Nanobody design against a Bacteroidaceae RloB family protein

Target, an RloB family protein or possibly one domain of it: MNSANRLALVQKAINIKEQERQRGRTYNQNWVVFDKDDFPENDFNSAILSARQNGFEVAYSNQAFEFWFLLHFNLYQGALHRSRYEKMLSTLLGFAYTKKSGVSSKMFNALFLKQEQAINHAKTIMKQFDGNNPAQQESSTTVYRLVEELNNFL

Starting binder, a nanobody: QVQLVESGGGLVQPGGSLRLSCAASGITFSNKSVGWYRQAPGKQRELVARSPSDGTTEYADSVKGRFTISRDNDKSTVYLQMNSLKPEDTAVYYCNIITYYGKVLLLLSSWGQGTQVTVSS

This is the structural model for those sequences.
């Protein structure tokens, strides 16, 4: 794996934001969203820092975005390897989930009433970490902050 | 600067109707997700209706059958037709636009200043 992959995504986001600014477009909320996956710890952590230094909020998931979906159903404290996520999620949903299938209307309906629970689970997990080394904070997600910003303008 | 300006709010009796408008400047709505949120005093802001660029619409359960979102991409304007208004619909209504760059998972969002809707029983 290329060790600069998360950092490369942030560089592209910085470039796009600058192109928008040059066209006279600035925005109230600027977010980058990415996963740890198998990328090196220093790439993941450096990407988060670089994004924040360039005026972005970061919605990250360690190890993958599907952990956010899992939190709709249960509190999962401790490390879960992302290889388990699709099978676990399919079991909890009662139908097959794959990363390629994305979010179907069936999945949206299954998750819709559980969003507040997911936010609370993610917050509970994040309280157990001091925030200094996101790459070591397995399993965790800050996607709840993006969801809160979209639901909660104050 | 992306600017969103809401209008059409006001005071209305229960059972009445209002049509909110949100005009965007500095951006077009094509390939964007646009929507309406509301915030009552002392409450969290909530989604009311959303119009993704794929032609679908999404509504909060509390407004289904009463509210209709529509968009005019050529005028960069989104509308919320609100019928059968109830006192619980009283809130500041905010327009929102979200731009996605999916290859880099970049989300850019802008909000209007809001327009007050008051339904007086």
């Amino acid at each position: 794996m290329n060790s600069a992959n998360r950092l490369a995504l942030v560089q592209k986001a910085i470039n796009i934001k600058e192109q928008e600014r040059q066209r006279g477009r600035t925005y109230n909320q600027n977010w980058v969203v990415f996963d740890k996956d198998d990328f090196p710890e220093n790439d993941f952590n450096s990407a988060i820092l670089s994004a924040r230094q360039n005026g972005f909020e970061v919605a990250y998931s360690n190890q993958a975005f599907e952990f956010w979906f899992l939190l709709h159903f249960n509190l999962y404290q401790g490390a879960l390897h992302r290889s388990r996520y699709e099978k676990m999620l399919s079991t909890l949903l009662g139908f097959a989930y794959t990363k390629k299938s994305g979010v179907s209307s069936k999945m949206f309906n299954a998750l819709f009433l559980k969003q507040e629970q997911a936010i609370n689970h993610a917050k509970t997990i994040m309280k157990q970490f001091d925030g200094n080394n996101p790459a070591q904070q397995e399993s965790s997600t800050t996607v709840y902050r993006l969801v809160e910003e979209l639901n909660n303008f104050l | 600067q992306v600017q969103l300006v809401e209008s059409g709010g006001g005071l209305v009796q229960p059972g009445g109707s209002l049509r909110l408008s949100c005009a965007a400047s500095g951006i077009t709505f094509s390939n964007k997700s646009v929507g309406w949120y509301r915030q009552a005093p002392g409450k969290q802001r909530e989604l009311v209706a959303r119009s993704p660029s794929d032609g679908t619409t999404e509504y909060a359960d509390s407004v289904k059958g009463r509210f209709t979102i529509s968009r005019d991409n050529d005028k960069s304007t989104v509308y919320l037709q609100m019928n059968s208004l109830k006192p619980e619909d009283t809130a500041v209504y905010y327009c929102n636009i979200i731009t996605y760059y999916g290859k880099v998972l970049l989300l850019l969002s802008s909000w209007g200043q809001g327009t007050q809707v008051t339904v007086s029983s």

The site centres on a target strand running from Asn28 to Val33. Around it lie a loop bearing Arg25 and Tyr27, a helix bearing Ala13, Ile16 and Glu20, and another bearing Leu146 and Leu150. The binder's CDR3 pairs with the strand through backbone hydrogen bonds, while its N-terminus and CDR1 meet the loop. Numbering is sequential along each chain and follows no antibody scheme. All structures and binding outcomes here are computed, and none has been measured.

The first mutant is Ile27→Ser, at a binder CDR1 residue that rests against target Arg25 and Tyr27. It ranks level with the start, which remains the working design. Serine only grazes Arg25, so the isoleucine's packing seems dispensable here.

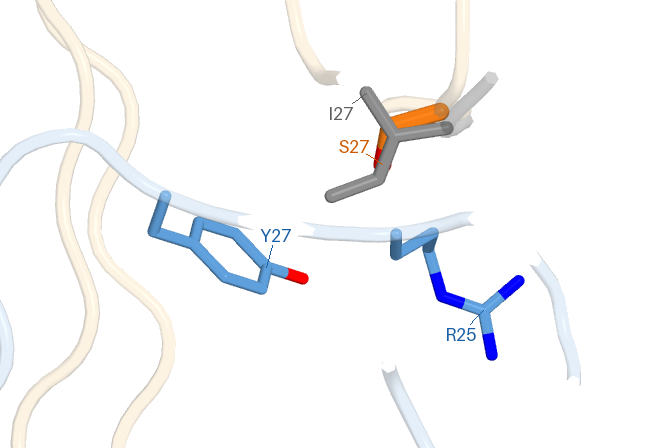
Ile27→Ser beside target Arg25 and Tyr27, with the old side chain gray, the new one orange and target residues blue. Dashes in these pictures mark polar contacts in a single prediction; the discussion ignores those that don't recur across predictions.

Leu107→Thr + Ser110→Asp alters the binder's CDR3. Leu107 pairs its backbone with target Trp31 and packs against Trp31 and Leu146, while Ser110 brushes Thr26, Tyr27 and Asn28. This mutant ranks worse and is dropped. It has no reliable pose, so lost hydrophobic packing and the added charge are only possible causes.

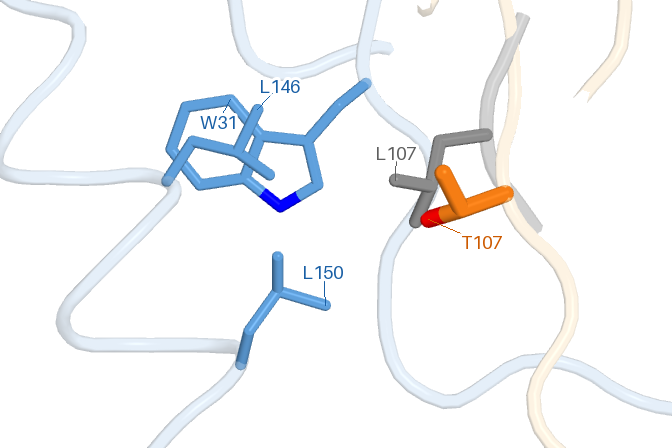
Leu107→Thr with target Trp31, Leu146 and Leu150.

In Ile98→Tyr + Leu108→Glu, also in CDR3, the old isoleucine grazes target Leu150 and the leucine lies against Tyr27 and Asn30. Predicted binding is about unchanged, and neither swap is kept. Tyr98 finds no lasting partner and Glu108 makes only glancing contacts. The binder shifts, however, bringing its Lys103 against target Leu9 and Val33, which may offset the losses.

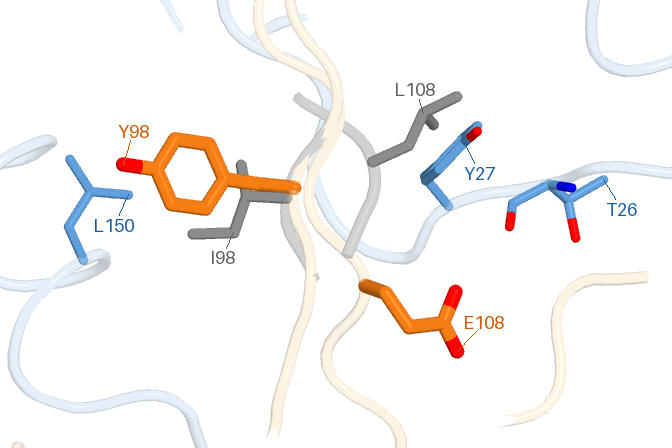
Ile98→Tyr + Leu108→Glu near target Thr26, Tyr27 and Leu150, with the old binder overlaid on the new pose.

Gly26→Lys replaces a CDR1 glycine that just reaches target Arg25. The mutant ranks better and becomes the working design. Lys26 forms a hydrogen bond to Arg25 involving backbone, and binder Gln1 trades its bond with target Gly24 for one with Thr26. Since lysine and arginine are both positive, a better fit along the loop is a likelier reason than charge.

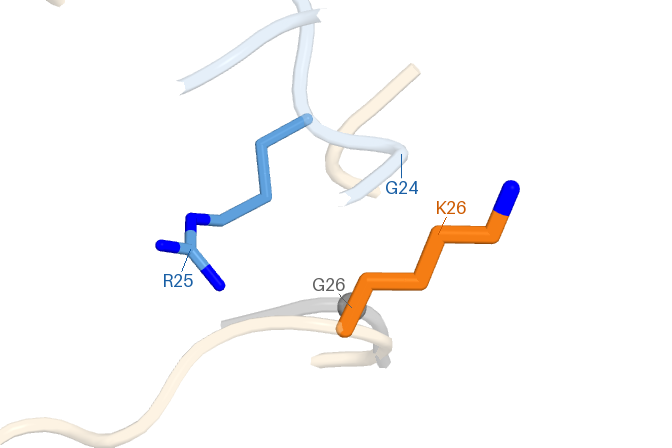
Gly26→Lys beside target Gly24 and Arg25.

Lys26→Glu + Lys103→Met changes that lysine, bonded to target Arg25, and a CDR3 lysine with no steady partner. The ranking hardly moves, so the working design stands. Glu26 merely brushes Arg25, and Met103 brushes Val33. In a shifted pose, binder Tyr37 and Asn96 reach target Phe153 and binder Thr99 bonds to Tyr27, perhaps compensating for the lost hydrogen bond.

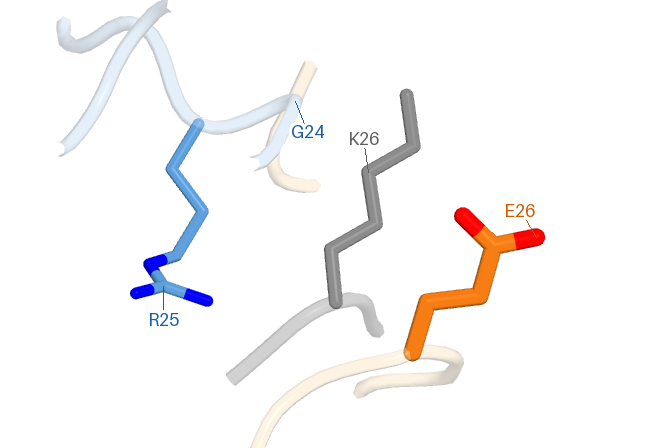
Lys26→Glu beside target Gly24 and Arg25.

Next is Leu107→Ala + Ser110→Lys, at binder residues that hydrogen-bond to the backbone of target Trp31 and Asn28, respectively. It is expected to be a far weaker binder and is discarded. No dependable pose emerges. Alanine may leave a hydrophobic gap, or lysine may crowd the strand pairing.

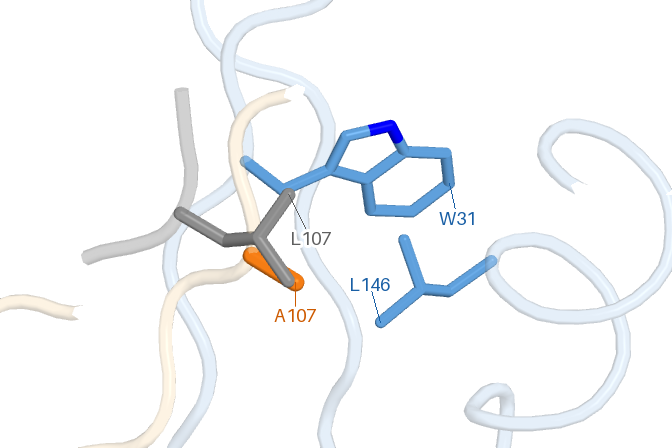
Leu107→Ala with target Trp31 and Leu146, the mutant overlaid on the earlier design's pose.

Ile27→Asp + Tyr101→Leu spans two binder loops. Ile27 contacts target Arg25 and Tyr27, while Tyr101 in CDR3 leans on Ile16 and hydrogen-bonds to Glu20. The pair ranks worse and is set aside, and its pose is uncertain. Leucine cannot supply the tyrosine's side-chain hydrogen bond, which may matter, but the new charge at 27 could also be responsible.

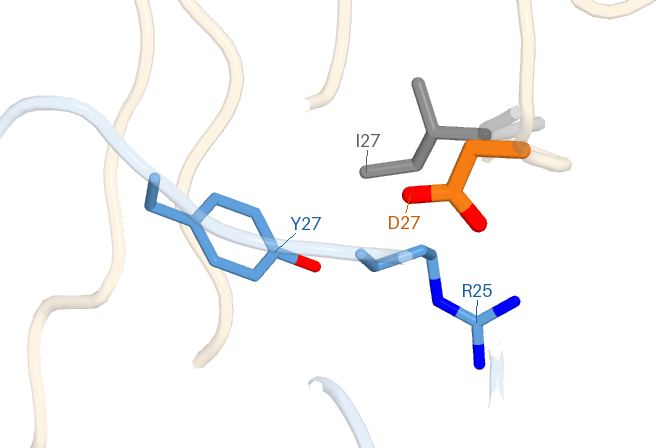
Ile27→Asp beside target Arg25 and Tyr27.

Lys26→Gly + Thr99→Leu replaces the lysine bonded to target Arg25 and a CDR3 threonine that grazes Tyr27. Predicted binding weakens, and the working design is retained. Leu99 gains packing against target Glu20 and Tyr27, but Gly26 loses the hydrogen bond. The reversion plausibly contributes, since glycine ranks below lysine when compared alone.

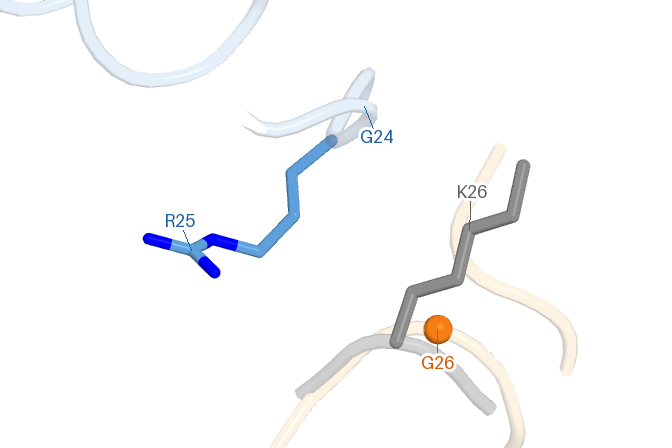
Lys26→Gly beside target Gly24 and Arg25.

Leu108→Ile moves the branch point of a binder side chain that sits against target Tyr27 and Asn30. It ranks about the same and is not adopted. Ile108 now pairs with the backbone of Asn28 and Gln29, and the bond to target Val33 passes from binder Leu105 to Val104. CDR3 appears to slide by one residue into a comparable pairing.

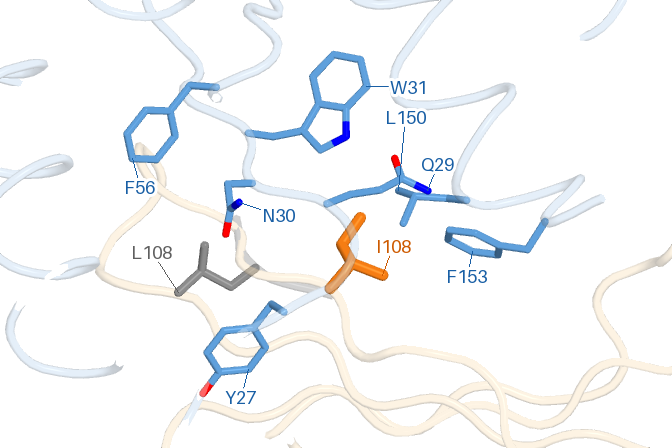
Leu108→Ile among target residues including Tyr27, Gln29, Asn30 and Trp31.

Lys32→Tyr + Leu106→Val changes a CDR1 lysine with no regular target contact and a CDR3 leucine touching target Ala13, Ile16 and Phe56. A stronger binder is predicted, and both swaps enter the working design. Tyr32 packs against and hydrogen-bonds to target Tyr27, which binder Ile27 no longer contacts. Val106 keeps Ala13 and Ile16 but gives up Phe56. The aromatic contact is a plausible source of the gain, though neither swap is tested alone.

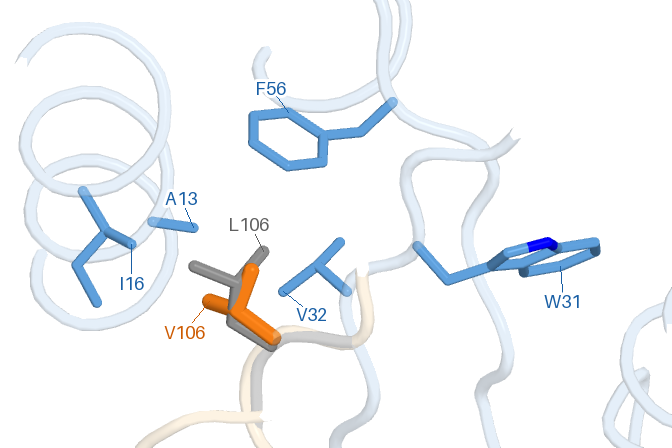
Leu106→Val among target Ala13, Ile16, Trp31, Val32 and Phe56.

With Leu107→Ser + Ser110→Asp, the binder leucine being replaced pairs with target Trp31 and nestles among Trp31, Leu146 and Leu150, and the serine bonds to the Asn28 backbone. The mutant ranks worse and goes no further. The pose shifts, taking Ser107 to target Tyr27 and Asn30, while Asp110 touches Asn28 without the hydrogen bond. A small polar residue probably suits the hydrophobic patch poorly, although the aspartate may share the cost.

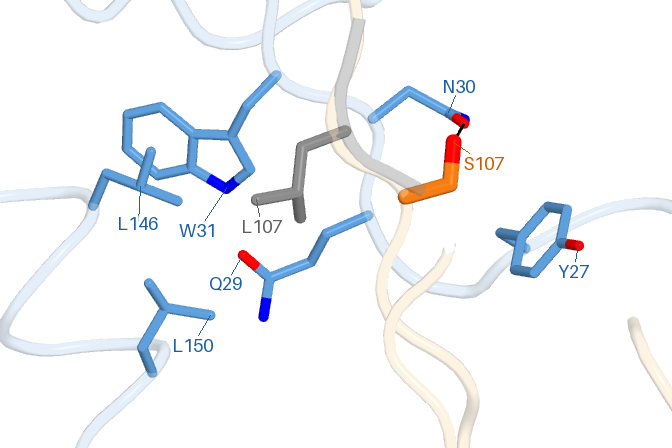
Leu107→Ser among target residues including Tyr27, Asn30, Trp31, Leu146 and Leu150.

Val104→Ile + Ser109→Thr enlarges two CDR3 side chains. Val104 skims target Val33, and Ser109 pairs with the backbone of Asn28 and Gln29, also packing against Gln29 and forming another hydrogen bond to it. This mutant ranks better and takes over as the working design. Ile104 still only skims Val33, and Thr109 keeps the pairing and packing without the extra bond. Elsewhere, binder Arg45 gains a salt bridge to target Glu149, binder Leu47 meets Asn151 and binder Ile97 meets Tyr27, while contacts with Phe153 are lost. Threonine's preference for strands may help seat CDR3, but the swaps cannot be credited separately.

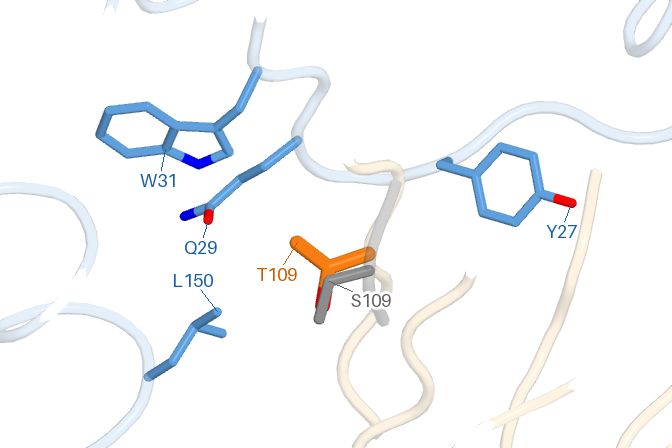
Ser109→Thr with target Tyr27, Gln29, Trp31 and Leu150.

Leu107→Ile + Ser110→Leu acts on the binder residues held against target Trp31, Leu146 and Leu150 and bonded to Asn28, respectively. Binding is expected to be weaker, so neither swap stays. Ile107 keeps the backbone bond to Trp31 but packs only against Leu146, and Leu110 exchanges the Asn28 bond for contact with target Tyr27. Either leucine's shape at 107 or serine's bond at 110 could be what is missed.

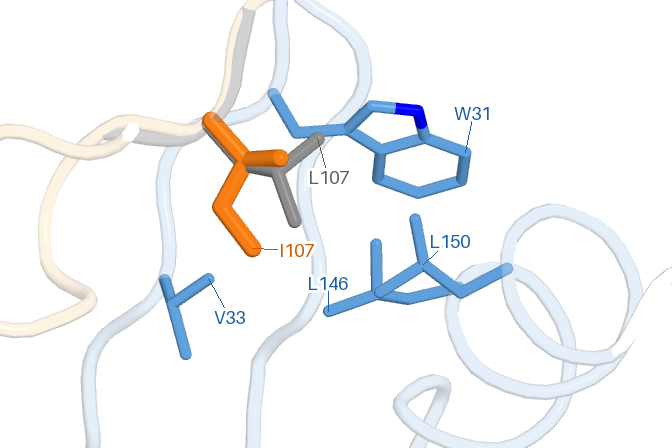
Leu107→Ile with target Trp31, Val33, Leu146 and Leu150.

Leu108→Val shortens the binder side chain lying against target Tyr27 and Asn30. It ranks far worse and is rejected. Valine keeps both partners, so local contacts do not explain the drop. The binder does lose Arg45's salt bridge to target Glu149 and Leu47's contact with Asn151, suggesting an effect on how the framework sits.

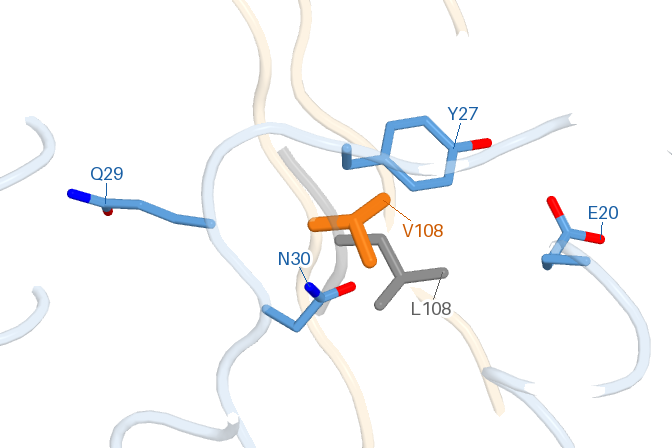
Leu108→Val with target Glu20, Tyr27, Gln29 and Asn30.

Ile27→Lys puts a positive charge where the binder's CDR1 packs against target Arg25. The prediction is a much weaker binder, and Ile27 stays. Lys27 has no steady partner, neighbouring Lys26 gains contacts with target Gly24 and Arg25, and the framework's links to Glu149 and Asn151 again disappear. Because serine is tolerated here in the starting design, repulsion from Arg25 seems likelier than lost packing alone.

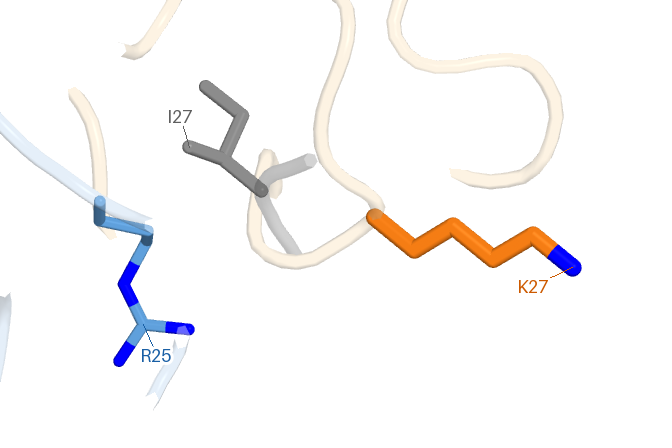
Ile27→Lys beside target Arg25.

The best design overall carries Gly26→Lys + Lys32→Tyr + Val104→Ile + Leu106→Val + Ser109→Thr. It ranks far better than the start, and its interface is predicted with confidence.

Final binder: QVQLVESGGGLVQPGGSLRLSCAASKITFSNYSVGWYRQAPGKQRELVARSPSDGTTEYADSVKGRFTISRDNDKSTVYLQMNSLKPEDTAVYYCNIITYYGKILVLLTSWGQGTQVTVSS

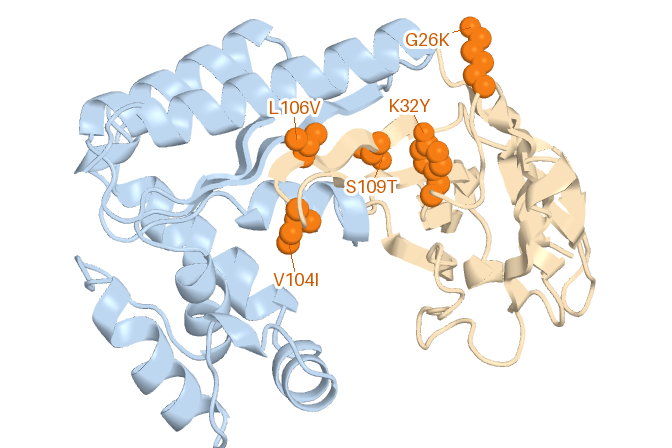
The whole final complex, with the target pale blue, the binder pale orange and side chains that differ from the start as orange spheres.

The predictions favor a CDR3 that pairs with the target strand, with binder Leu105 at Val33, Leu107 at Trp31 and Thr109 at Asn28 and Gln29. They favor leucine at 107, against target Trp31, Leu146 and Leu150, together with serine at 110. Every mutant replacing these two ranks worse, though they are never changed separately. Valine at 106 suffices for target Ala13 and Ile16, but valine at 108 is best avoided in favor of leucine.

Around that core, the preferred design has tyrosines at binder 32 and 101, which combine packing with hydrogen bonds to target Tyr27 and Glu20. At the target's Arg25 loop, the predictions favor lysine over glycine at binder 26 and an uncharged residue at 27, with the clearest evidence against lysine there. They also favor preserving the framework's contacts through Tyr37, Arg45 and Leu47 with target Glu149 to Asn151, since losing the Arg45 and Leu47 links accompanies two large drops in predicted binding.